# Designing a minibinder against a bacterial immunity protein

A phenylalanine ends the chain of this target, an immunity protein from Gammaproteobacteria, placing an aromatic ring in a site made of helices and loops. The binder is a helical miniprotein of 63 residues.

Target sequence: MANMKEVIQNETLEDVLTVFALTSDYKQLDRLYTYSNFDVISSGELFAKYNELFHKGILEDKNGTVVKGTNWVAPKFVTDKKYGF

Starting binder: SNLSLKEWSKILMKNDAKTVSEILEGMTDDEVTMLFAYMAPKGELSPEIRELFEKQKAAIAAR

Computed backbone of the complex, before any changes:
Amino acid sequence: MANMKEVIQNETLEDVLTVFALTSDYKQLDRLYTYSNFDVISSGELFAKYNELFHKGILEDKNGTVVKGTNWVAPKFVTDKKYGF
Amino acid sequence: SNLSLKEWSKILMKNDAKTVSEILEGMTDDEVTMLFAYMAPKGELSPEIRELFEKQKAAIAAR
Repeated sequence: MANMKEVIQNETLEDVLTVFALTSDYKQLDRLYTYSNFDVISSGELFAKYNELFHKGILEDKNGTVVKGTNWVAPKFVTDKKYGF
Repeated sequence: SNLSLKEWSKILMKNDAKTVSEILEGMTDDEVTMLFAYMAPKGELSPEIRELFEKQKAAIAAR
């Protein structure tokens, strides 16, 4: 099974959050980045990018649930099925 | 195990909640995250199984 460390290390922060914020809450994402990419992405950078995706309409908060926003587009690693999905 | 996301999803869909709970308890945060991201958008999770995923995520977070 493909693993999150590989995804986090090889894909941009924006592309990872675009996909995985739909099924993982912010605390889970922060924990995964801490273990997988700590020396490259700080918690401040993670928080700033996370909020930017809502501002850009890529993500949307619907009654406490994160959903695809109107500007959501599948990242290339999804379209290419690079990790099996 | 080195099973694919598709193979794991089939296993979870074919087993009762007790067996699924035991399987998820043996998974890492990485594995739970990947498998949930695969299955949830496909509508492959009954409410009961979705709850088991959320319990395991919470258990991992509490460590």

All structures and binding outcomes here are computed predictions, not measurements.

That phenylalanine, target F85, initially meets M34 and Y38 on binder helix 3. Binder helix 1 lies against target M1, and helix 4 reaches target T23. Each candidate is made from, and compared with, the current lead, the best design so far.

## Contacts across the binder helices

What consequence do L5K and K57N together have for predicted binding?

Result: Binding is predicted to weaken. In the lead, binder L5 rests against target M1, and binder K57 hydrogen-bonds to the backbone of target T23. The candidate has no reliable pose. Either the charge beside a methionine or the shorter reach of asparagine could be responsible.

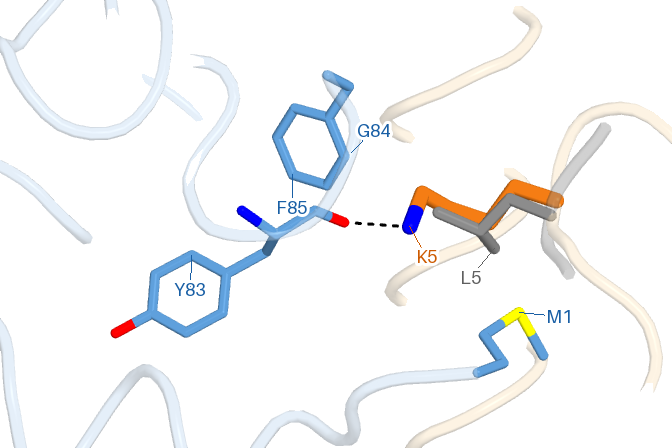
L5K near target M1, Y83, G84 and F85, with the old side chain gray, the new one orange and target residues blue. Only one of the repeated predictions is pictured each time, with dashes for its possible hydrogen bonds; the text goes by what most predictions agree on, which may be fewer bonds.

Is F36Y, on helix 3, an upgrade or a downgrade for binding?

Result: A predicted downgrade. Binder F36 lies against target T23. Tyrosine adds only a hydroxyl, yet the binder's placement becomes uncertain, leaving no contacts to explain why.

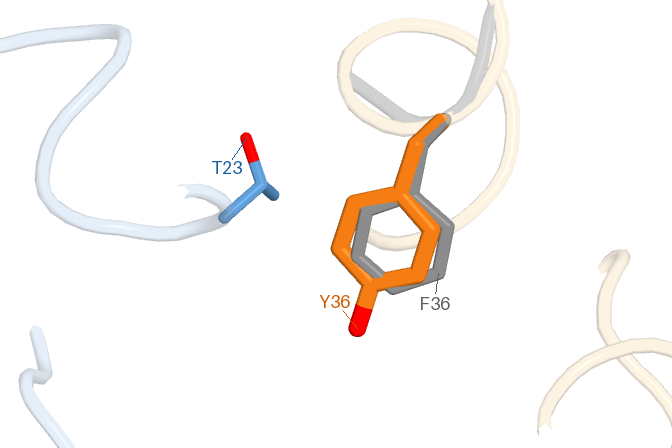
F36Y laid onto the earlier design's pose, beside target T23.

What does T33I, also on helix 3, do to the interaction?

Result: It greatly tightens the modelled interaction, and this candidate becomes the current lead. Isoleucine gives up threonine's hydrogen bond to target Q28 but still touches target M4 and L32, nonpolar neighbours that probably prefer hydrocarbon to a hydroxyl. Backbone hydrogen bonds also form from binder S1 to target M1 and binder D30 to target M4. Binder D29 loses its salt bridge to target R31, and binder Y38 leaves target F85.

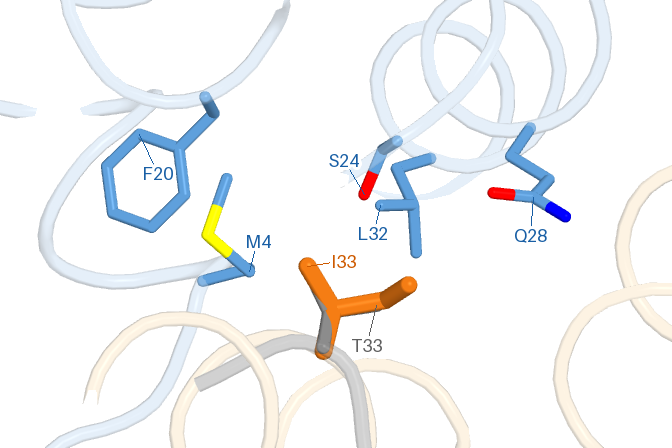
T33I among target M4, F20, S24, Q28 and L32.

## Around target T23

Do F36Y and A40N make a better, worse or equivalent binder?

Result: A worse binder, by prediction. Binder Y36 keeps the contact with target T23, and binder N40 adds one that alanine lacked. However, binder D30 loses its backbone bond to target M4, which may outweigh the gains.

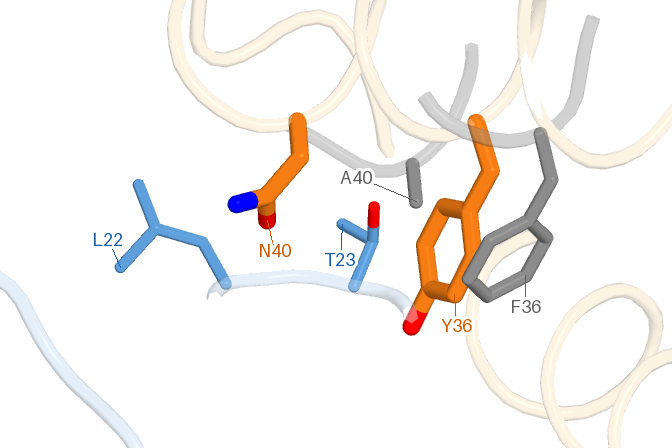
F36Y and A40N beside target L22 and T23.

How does F36Y alone affect binding, now that the lead carries I33?

Result: Predicted binding becomes much weaker. The ring still meets target T23, but binder S1 and M27 lose their contacts with target M1. The hydroxyl may shift the binder's seating, and the previous candidate's smaller loss suggests that A40N partly compensates.

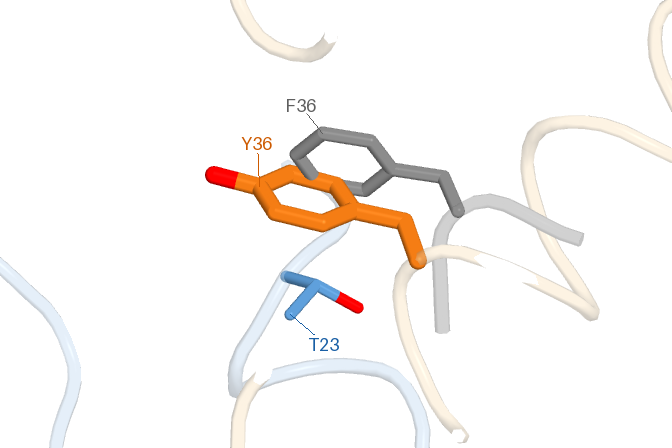
F36Y next to target T23.

## Helix 4 and the target's Q28 to Y35 stretch

Is K57Y with R63T an upgrade or a downgrade?

Result: A large predicted downgrade. In the lead, binder K57 hydrogen-bonds with target T23 and Q28, while the binder's terminal R63 touches target Y35. The candidate cannot be placed with confidence. Losing long, flexible side chains may break these links, but neither replacement is tested alone.

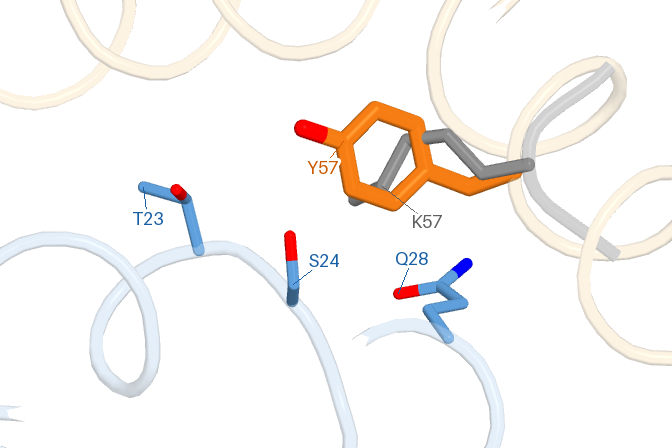
K57Y near target T23, S24 and Q28.

What do D29E and F36N, both on helix 3, do to the interaction?

Result: They loosen it in the model. Binder D29 only grazes target L32 and Y35, whereas the longer glutamate forms a salt bridge with target R31. Meanwhile, binder N36 scarcely reaches target T23, and the backbone bonds from binder S1 and D30 disappear. The new charge pair apparently cannot cover these losses.

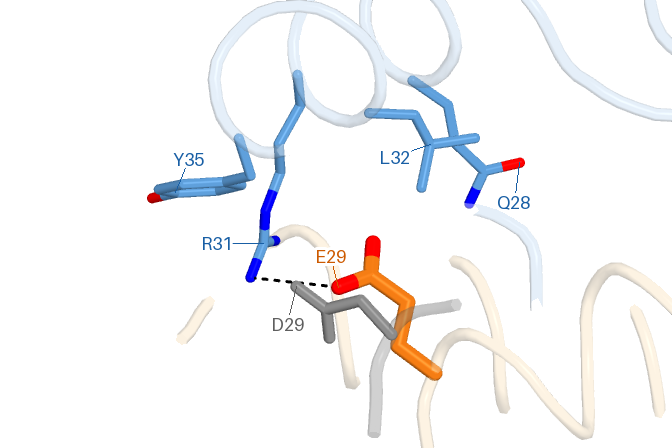
D29E with target Q28, R31, L32 and Y35.

Does P47K, on helix 4, give a better, worse or equivalent binder?

Result: A far worse binder is predicted. Binder P47 has no consistent target contact and the candidate has no dependable pose, so contacts do not explain this. Proline's rigid backbone may help position the helix.

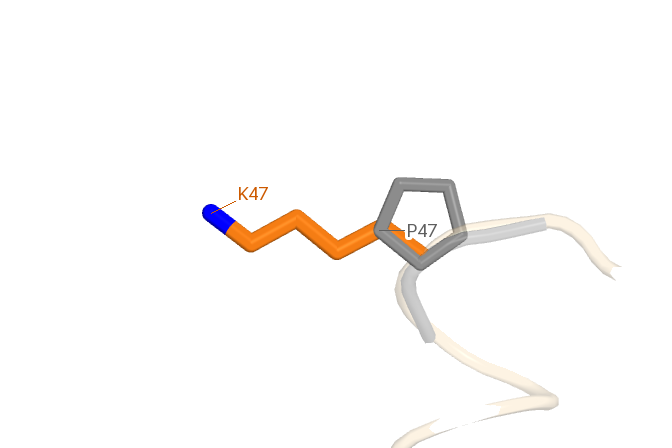
P47K laid onto the earlier design's pose, with no target residue close enough to draw.

## The surface around target F20 and L32

What consequence does A37F, on helix 3, have for binding?

Result: Computed binding becomes much weaker. Binder A37 fits its methyl group against target F20 and F85. With phenylalanine, no convincing complex emerges, probably because the space is too small for another ring.

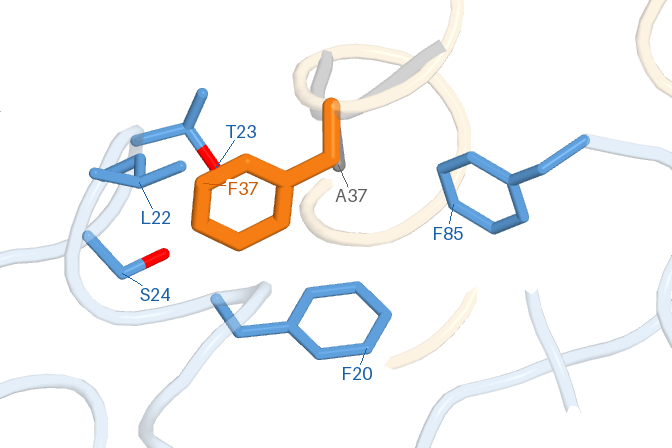
A37F laid onto the earlier design's pose, among target F20, L22, T23, S24 and F85.

Is E31M with I33M an upgrade or a downgrade?

Result: A steep predicted downgrade. In the lead, binder E31 touches target M1, and binder I33 sits against target M4 and L32. The candidate's pose is uncertain. Flexible methionine may fit less snugly than branched isoleucine, though removing the glutamate could matter too.

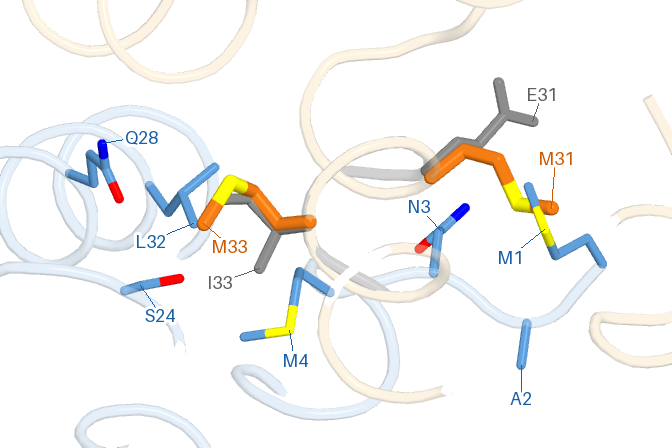
I33M and E31M laid onto the earlier design's pose, near target M1, M4, Q28 and L32.

What does I60W, on helix 4, do to the interaction?

Result: It sharply loosens the predicted interaction. Binder I60 touches target Q28 and L32, and tryptophan extends that reach to target R31 and Y35. But binder D30 loses its backbone bond to target M4 and its contact with target K5. The bulky ring may gain local contact by tilting the binder away elsewhere.

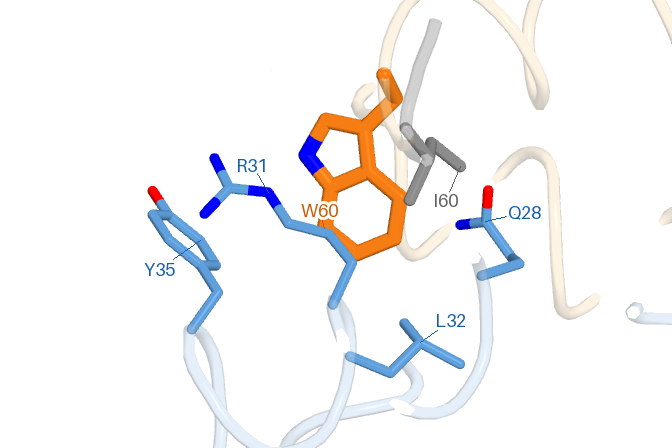
I60W against target Q28, R31, L32 and Y35.

## Helices 1 and 3 near the target's chain ends

Do M13R on helix 1 and P41I on helix 3 make a better, worse or equivalent binder?

Result: A far better binder, by prediction, and both replacements enter the current lead. Binder P41 touches target T23, whereas I41 nestles against target V19, W72, V78 and F85 and makes a backbone hydrogen bond with target K68. Binder L5 gains target G84 and binder I33 gains target F20, while several contacts with target M1 vanish.

Binder position 13 has no stable target contact before or after. Isoleucine filling a nonpolar patch is therefore the likelier cause, although the replacements are never separated.

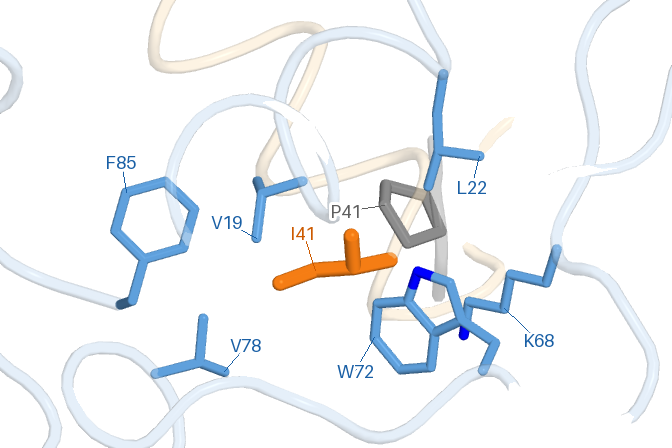
P41I with the old binder laid onto the new pose, among target V19, L22, K68, W72, V78 and F85.

What consequence does L5M, on helix 1, have for binding?

Result: Predicted binding is essentially unchanged, and the lead keeps L5. Both side chains touch target M1, G84 and F85, suggesting that these loop residues accept either nonpolar shape.

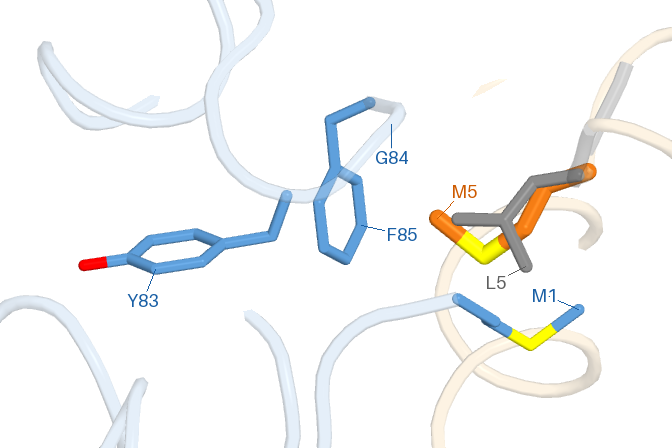
L5M beside target M1, Y83, G84 and F85.

## Along helix 3

Is F36L with K42Q an upgrade or a downgrade?

Result: A downgrade in the model. Binder L36 still touches target T23, but binder Q42 loses lysine's hydrogen bond to the backbone of target F85. A positive charge plausibly suits that negatively charged chain end, though the lost aromatic ring may also contribute.

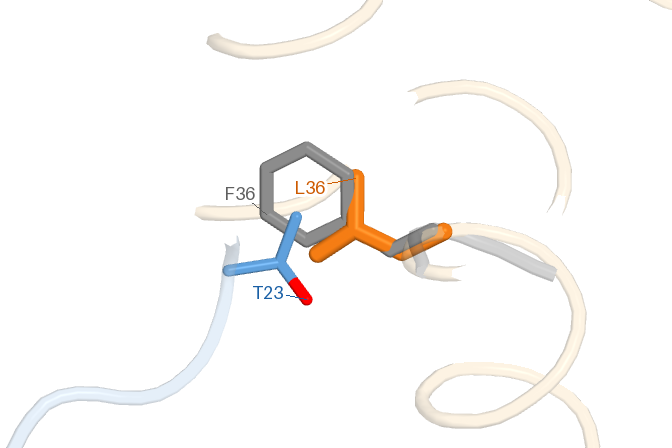
F36L beside target T23.

What do M34V and the helix 4 replacement I60F do to the interaction?

Result: They are predicted to loosen it. Binder M34 spans target M4, V7, F20 and F85, while the shorter valine reaches only M4 and F85. Binder F60 also loses the backbone hydrogen bond that I60 makes with target R31. Either loss could account for the decline.

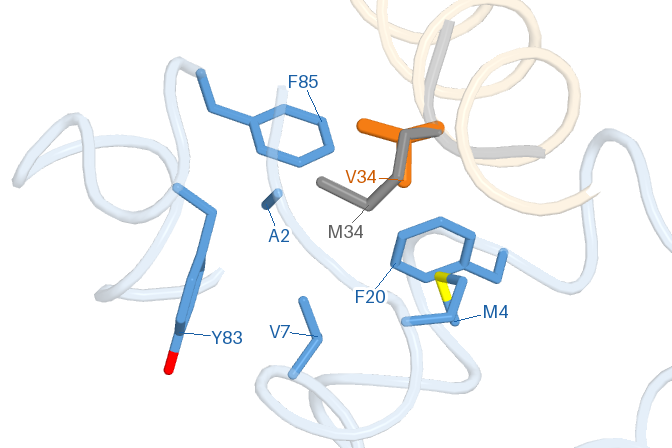
M34V among target M4, V7, F20 and F85.

Do V32F and F36Y make a better, worse or equivalent binder?

Result: Roughly equivalent in predicted binding, so the lead stays. Binder position 32 makes no lasting target contact with either side chain, and binder Y36 meets target T23 as F36 does. Contacts do not show whether V32F or the changed lead makes tyrosine tolerable here.

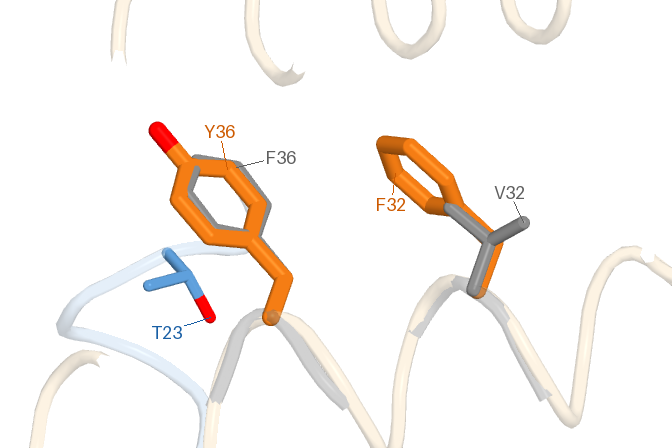
F36Y and V32F, with target T23.

## What this target wants from a binder

The best design overall carries M13R, T33I and P41I. It is predicted to bind far better than the start, with a confidently modelled interface.

Final binder: SNLSLKEWSKILRKNDAKTVSEILEGMTDDEVIMLFAYMAIKGELSPEIRELFEKQKAAIAAR

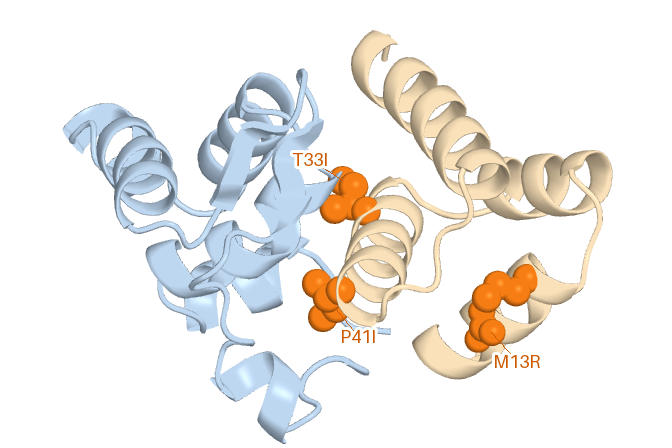
The final complex, with the target pale blue, the binder pale orange and side chains that differ from the start as orange spheres.

The predictions favor a nonpolar face on binder helix 3, with each side chain sized to its place. Branched I33 meets target M4, F20 and L32, and long M34 stretches to target V7 and F20. Small A37 fits against target F20, while I41 occupies the patch formed by target V19, W72, V78 and F85. Phenylalanine remains the safest choice at binder position 36.

Around this core, they favor leucine or methionine at binder position 5, lysines at 42 and 57 to hydrogen-bond with the target backbone, and proline at 47. Support for M34, I41 and both lysines comes from paired replacements, so it is less certain.

The predictions argue against bulky rings at binder positions 37 and 60. They also caution against judging a replacement by its new contacts alone: a salt bridge or a wider footprint can come with lost backbone bonds elsewhere.